The binder covers a two-part surface on a bacterial DUF4145 domain-containing protein: a loop with the helix that follows it, and a helix near the C-terminus. All structures and binding effects described here are computed rather than measured, and may be mistaken.

Target sequence: MEELEYNKTQNNILSVICIVCKNKNRHKVLLSVEKTGREPMGYQEYYFWSSIYQIIECQGCGAISFRSEDSNSEDYDEDGVHFQNVLIYPKRTSDTWEIKSFFNVPNNLRRIYRETIDCYNNDNLILCGAGIRGLVEGLCKENNIIDGEIEIKKNDGSIIKRRIDNLQGKINGLYENGKLTKDNAEILHEHRFLGNKAIHELQPPSKEELDLALEIIENIFNTLYEIPQKGMQLKHQRLNNKK

Starting minibinder, 72 residues: SKKTRAELEAEKKELSQRITAAMAEKKRIFEGQDRLGLRGFTKEENKRYAELSAEINALFAQLEAVAEKLAQ

Structure prediction before any mutation:
């Protein structure tokens, strides 16, 4: 039997990290929806569950967030203590990746970048990996990189060199054209290899692997787009001031 | 025919003014997006932003060429 109620936790005070203040603050529940239910488990035994959905307001700055709390009659930890499963949106942990402003990066790349970071921050790690691959492909497109040289080891042990237009080739193409350092290309190849293995084994990449790849992407954005434009702005200022 | 120094100085000034104006418009479009907390440009904004980026790069190349002639 399912029951739906409203505002049973209204005006309750919660101690929660504020997304804006960055500190644990009092948050007031402005509105809530409560769902409860029971289901038979056996003769005259019942399984109970509850879900609480809340709109909360930081009492320091007024920021609004969404909180949910779920539990059931079987939620006990290894010490026999009953627990609730709590989610808060937007996420506000130290693991959140800050989206940087890239003024001179083409808009299509900035859009993929933002979506990729949103995936990271919401623990959608497989899609984050796909976003990073899309960024590498997009960087190649924006810089007219269509392929790159790879070494192919043949069955007789000989090595031949061919230009290939897959991701492996395109990473090498970025390096060949001075858009990527050798060390950064190697890191992206490691990410590519581990990403292929993760897809084959149906497991997401680790956050550590994603961290390294994201750092490289941001470094490329700075090196290819932001720093050169700042250099031209400084030159423009010098030329305007020279008599 | 060869341009005079006065003509080159006038061209340099015009190019600088156009660069400054194009960068200001590009910044306004960028900040409008961020001010609203939205993640993206409209189709018109996207087209205009790309046009401004290409225009700025072309104007810098022209300014550099003029500045090089003035240094001779």
């Amino acid at each position: 039997m399912e029951e739906l109620e409203y505002n049973k936790t209204q005006n309750n005070i919660l101690s929660v990290i504020c997304i804006v203040c960055k500190n644990k603050n009092r948050h007031k529940v402005l509105l809530s929806v409560e769902k409860t239910g029971r289901e038979p488990m056996g003769y005259q035994e019942y399984y109970f569950w509850s879900s609480i959905y809340q709109i909360i307001e930081c009492q320091g700055c007024g920021a609004i967030s969404f909180r949910s709390e779920d539990s059931n009659s079987e939620d006990y930890d290894e010490d026999g203590v009953h627990f609730q499963n709590v989610l808060i949106y937007p996420k506000r942990t130290s693991d959140t990746w800050e989206i940087k402003s890239f003024f001179n990066v083409p808009n299509n790349l900035r859009r993929i970048y933002r979506e990729t970071i949103d995936c990271y921050n919401n623990d959608n790690l497989i899609l984050c990996g796909a976003g990073i691959r899309g960024l590498v492909e997009g960087l190649c497109k924006e810089n007219n990189i269509i392929d790159g040289e790879i070494e192919i080891k043949k069955n007789d042990g000989s090595i031949i060199k061919r230009r290939i237009d897959n991701l492996q080739g395109k990473i090498n193409g970025l390096y060949e054209n001075g858009k990527l350092t050798k060390d950064n290309a190697e890191i992206l190849h490691e990410h590519r290899f581990l990403g292929n293995k993760a897809i084959h084994e149906l497991q997401p990449p680790s956050k550590e692997e994603l961290d390294l790849a994201l750092e490289i992407i941001e470094n490329i954005f700075n090196t290819l787009y932001e720093i050169p434009q700042k250099g031209m702005q400084l030159k423009h200022q010098r030329l305007n001031n020279k008599k | 025919s060869k341009k005079t120094r006065a003509e080159l100085e006038a061209e340099k000034k015009e190019l600088s003014q156009r660069i400054t104006a194009a960068m200001a418009e590009k910044k306004r479009i960028f900040e409008g997006q961020d001010r609203l907390g939205l993640r993206g440009f409209t189709k018109e904004e996207n087209k205009r932003y790309a046009e401004l980026s290409a225009e700025i790069n072309a104007l810098f190349a022209q300014l550099e060429a003029v500045a090089e002639k003035l240094a001779q």

The binder has two helices joined by a loop. Each round mutates the current lead, initially the starting design, and mutations carry forward only if the modelled interface improves.

Round 1 combines K27H and Y49L. Binder K27 rests against target F103, whose backbone hydrogen-bonds with binder Y49. The modelled interface is essentially unchanged. H27 still meets F103, while L49 only grazes target N107 and R110. Among other shifts, binder K26 takes up a bond to the F103 backbone, which may offset the one lost.

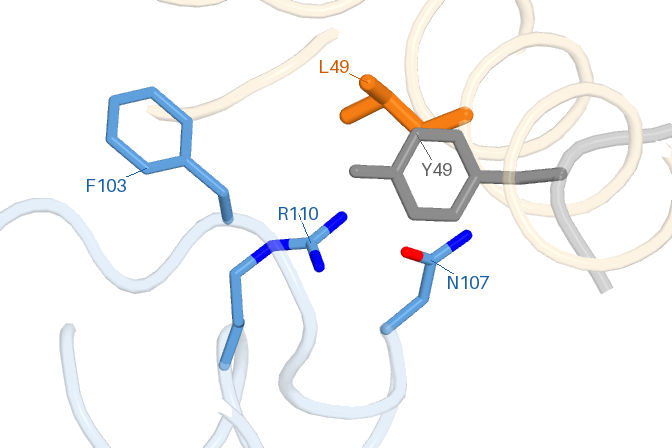
Y49L, with the old side chain in gray, the new one in orange, and target F103, N107 and R110 in blue. The close-ups each come from a single predicted structure, whose polar contacts are dashed; a bond that most other predictions lack is treated as absent in the text.

Round 2 pairs F41N with E64R. F41, in the binder's loop, lies against target N107, and E64, on its second helix, forms a salt bridge with target K235. The modelled interface deteriorates, and the variant cannot be placed reliably. Lost aromatic packing or repulsion between R64 and K235 could each be responsible.

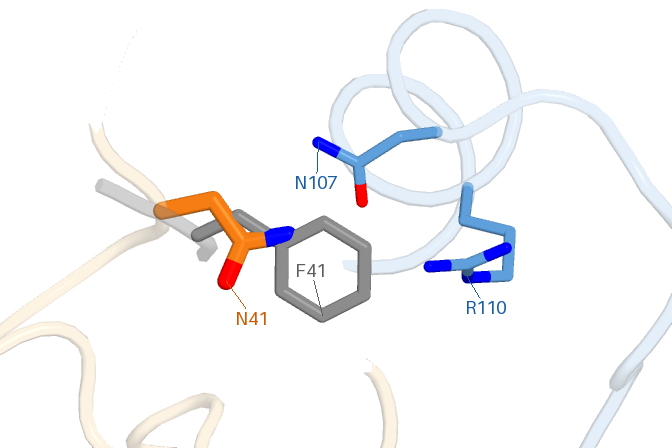
F41N beside target N107 and R110.

Round 3 tests F60Y on the second helix, where the phenylalanine contacts target M232 and H236. The modelled interface improves, and this variant becomes the current lead. Y60 keeps both partners, and binder L63 now also reaches H236. A subtle repacking may contribute, but the contacts do not clearly explain the gain.

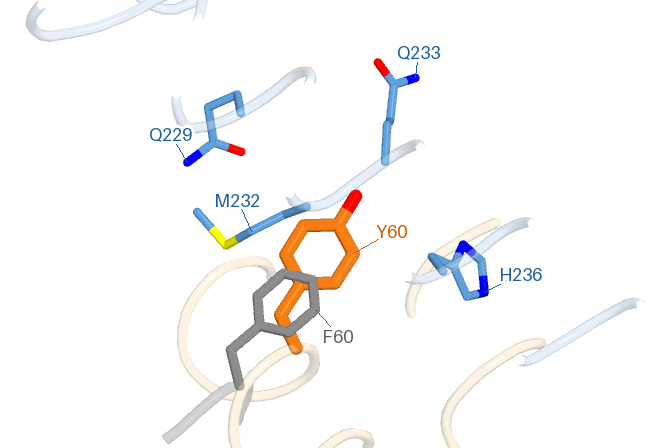
F60Y among target Q229, M232, Q233 and H236.

In round 4, N57R replaces a second-helix asparagine that hydrogen-bonds to target Q229. The modelled interface deteriorates. No dependable binding arrangement emerges, possibly because a long, charged arginine fits poorly where a short amide sat.

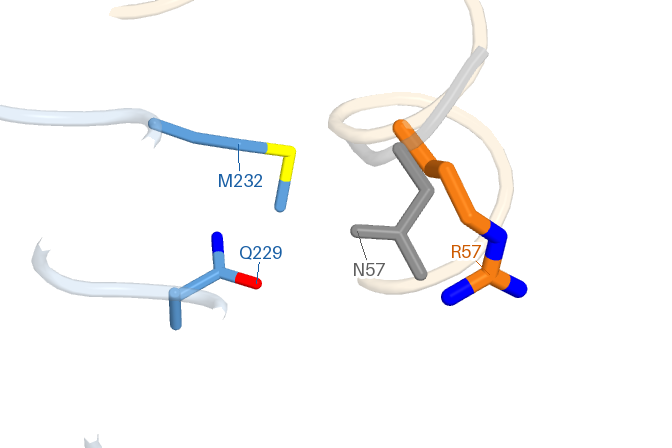
N57R near target Q229 and M232.

Round 5 introduces L36F at the end of the first helix and L38A in the binder's loop, where neither leucine has a consistent target partner. The modelled interface holds steady. Neither replacement finds a partner, which probably accounts for the tolerance.

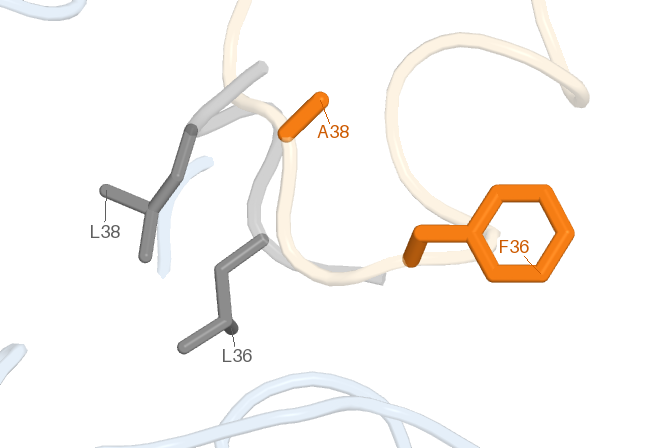
L36F and L38A, with the old binder superimposed on the new pose.

Round 6 makes T20E at a first-helix position that only brushes target H236. There is no appreciable change in the modelled interface. The glutamate skims H236 and target N240, apparently too lightly to matter.

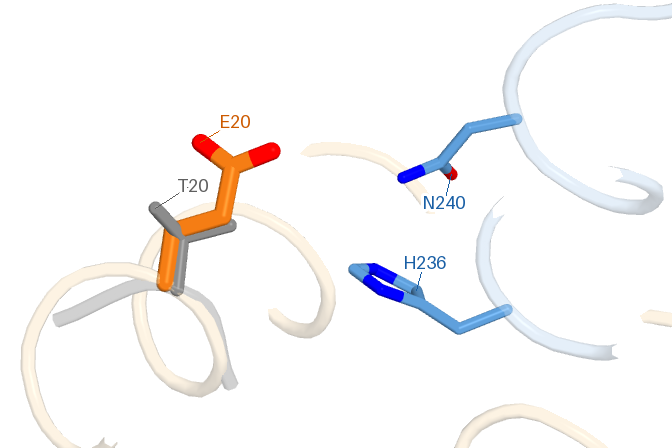
T20E next to target H236 and N240.

Round 7 joins K27R to L36I; the lysine leans on target F103, and the leucine has no lasting target contact. The modelled interface stays level. R27 retains the F103 contact, as histidine did, suggesting that several side chains can supply it, and I36 remains unengaged.

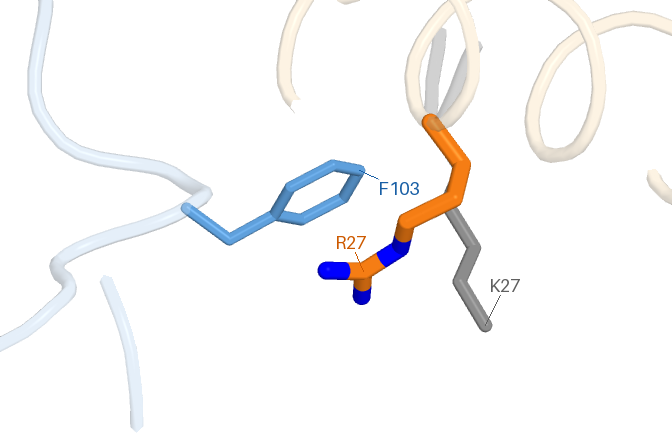
K27R alongside target F103.

Round 8 applies L36I alone to that same unengaged leucine. Again the modelled interface is about the same. I36 makes no stable target contact, and a distant new hydrogen bond from binder K12 to the backbone of target K242 brings no evident benefit.

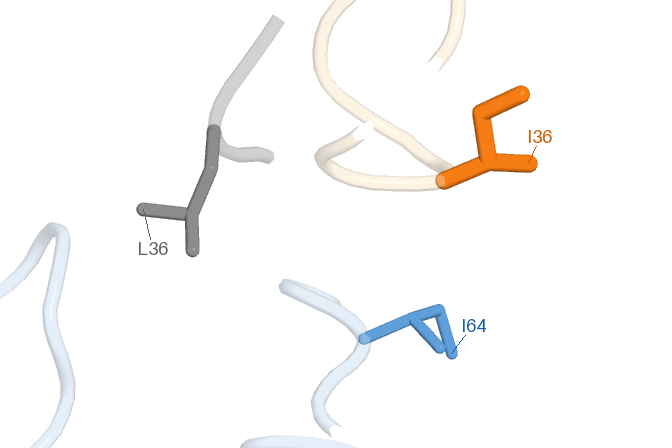
L36I near target I64, with the old binder overlaid on the new pose.

In round 9, Y60M removes the ring that sits against target M232 and H236. The modelled interface neither improves nor deteriorates, so Y60 stays. M60 keeps both contacts and adds target K235, although binder N57, L63 and A67 each lose an interaction. A flexible hydrophobic chain seems able to substitute for the ring.

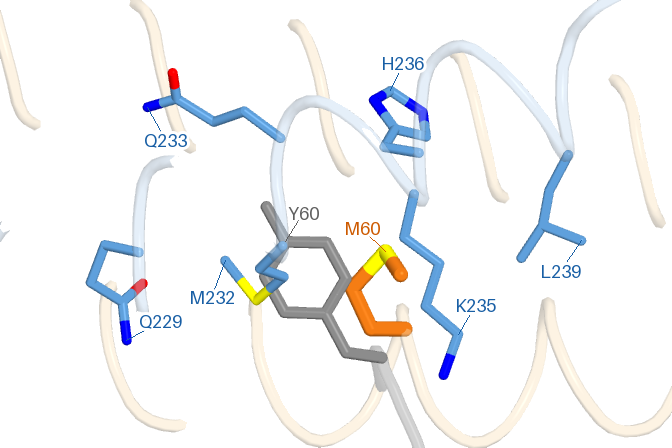
Y60M among target residues including M232, K235 and H236.

Round 10 tests A21K at a first-helix alanine with no regular target contact. The modelled interface is unaffected. The lysine also makes none, consistent with a position outside the binding surface.

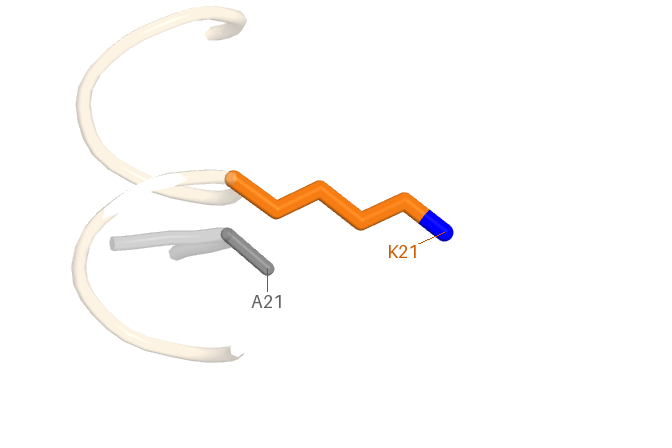
A21K on the binder, with no target residue close enough to show.

Round 11, E64D, shortens the acid paired with target K235. This leaves the modelled interface much as it was. Aspartate preserves the salt bridge, so charge probably counts for more than length here.

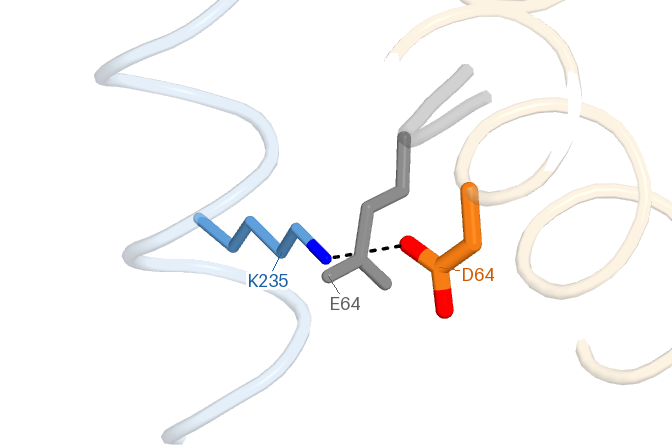
E64D with target K235.

Round 12 introduces F30P in the first helix, where the phenylalanine nestles among target S101, F102, F103 and R110. The modelled interface deteriorates sharply, and the binder has no reliable placement. Proline removes a broad packing surface and lacks the backbone NH that a helix uses, so both effects may contribute.

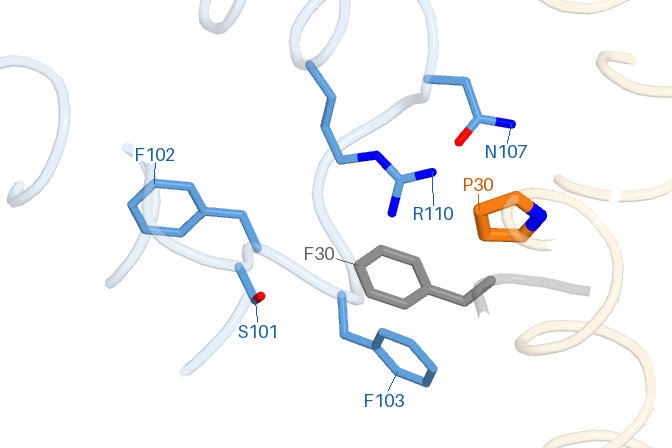
F30P amid target S101, F102, F103, N107 and R110.

One helical turn away, round 13 makes K26G. The lysine lies along target F103 and hydrogen-bonds to target N104. A large deterioration of the modelled interface follows, leaving the bound geometry uncertain. Glycine can supply neither side-chain interaction and may also loosen the helix.

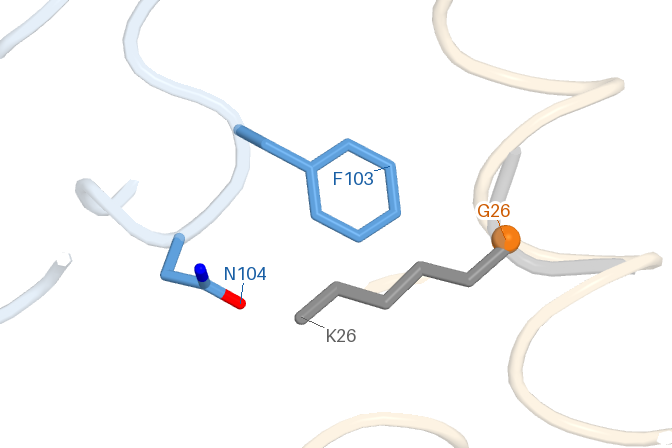
K26G near target F103 and N104, with the variant placed on the earlier design's pose.

Round 14 tests Y49Q on the second helix, replacing the tyrosine bonded to the backbone of target F103. The modelled interface deteriorates. Q49 bonds to target N107 instead. Because leucine also gave up the backbone bond yet was tolerated alongside K27H, the loss of hydrophobic bulk may be the better explanation.

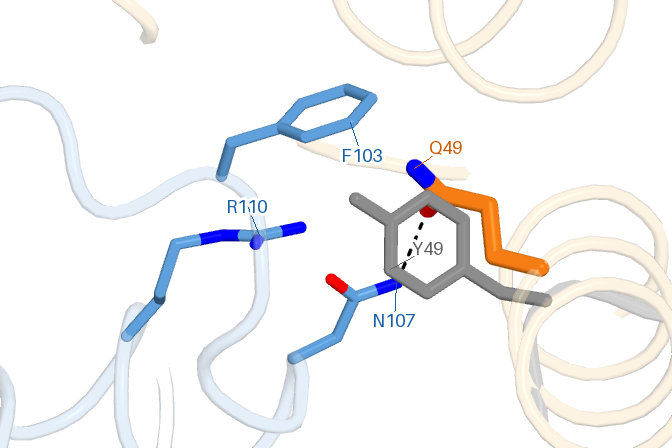
Y49Q beside target F103, N107 and R110.

In round 15, D34E lengthens an aspartate late in the first helix that has no consistent target contact. The modelled interface improves greatly, and E34 joins Y60 in the current lead. The glutamate forms salt bridges with target R110 and R114 and a hydrogen bond to target S101, probably because the extra methylene brings its carboxylate within reach. Binder Q33 also gains bonds to target N107 and R110, and binder L38 meets target E115, while binder K26 loses its bond to target N104.

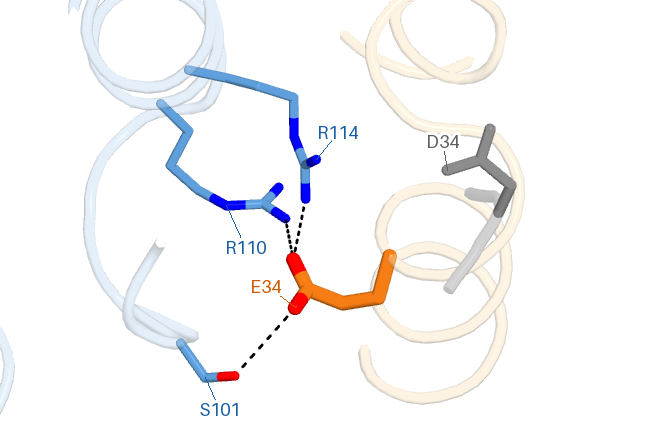
D34E with target S101, R110 and R114, the old binder superimposed on the new pose.

Round 16 combines S16Q and L63F. S16, on the first helix, hydrogen-bonds to target H236 and N240, while L63, on the second, touches target H236 and L239. The modelled interface improves, and both mutations are kept. Q16 bonds only to H236, whereas F63 spans H236, L239 and N240. Binder N57 and E64 add packing against target M232 and L239, respectively, and binder I19 leaves H236. The larger ring may cover this helix more fully, but neither mutation is tested alone.

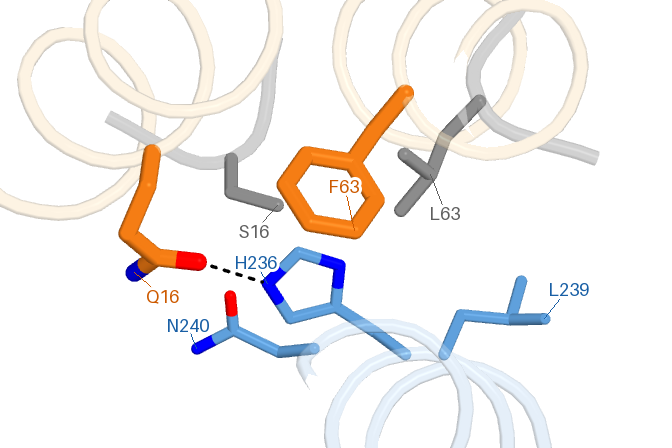
S16Q and L63F around target H236, L239 and N240.

The best design of the series carries S16Q, D34E, F60Y and L63F. Its modelled interface is predicted with confidence and greatly improves on the starting one.

Final sequence: SKKTRAELEAEKKELQQRITAAMAEKKRIFEGQERLGLRGFTKEENKRYAELSAEINALYAQFEAVAEKLAQ

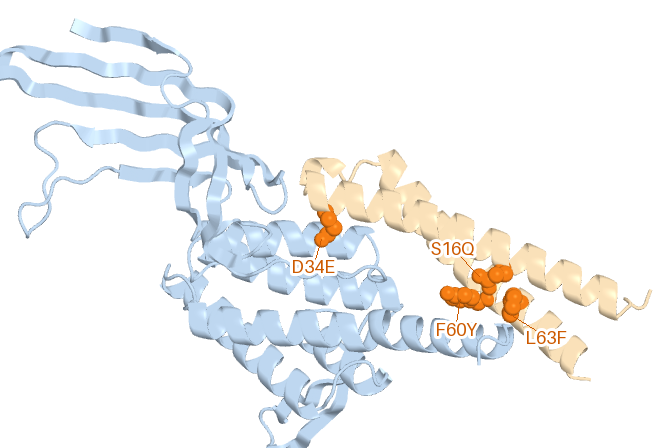
The whole final complex, with the target in pale blue, the binder in pale orange, and side chains that differ from the start as orange spheres.

At the target's loop and adjoining helix, the predictions favor a binder with an aromatic F30 against target S101 to F103 and R110, a long K26 side chain along target F103, and an acid at position 34 long enough to reach target R110 and R114. Binder Q33, F41 and N46 surround target N107, and binder position 49 appears to prefer hydrophobic bulk.

Along the target's C-terminal helix, they favor tyrosine or methionine at binder position 60 against target M232 and H236, a short amide at 57 for target Q229, an acid at 64 facing target K235, and Q16 together with F63 around H236. Binder positions 20, 21, 27 and 36 tolerate the substitutions tried without predicted gain. The changes to avoid are proline at 30, glycine at 26, glutamine at 49, arginine at 57, and F41N combined with E64R.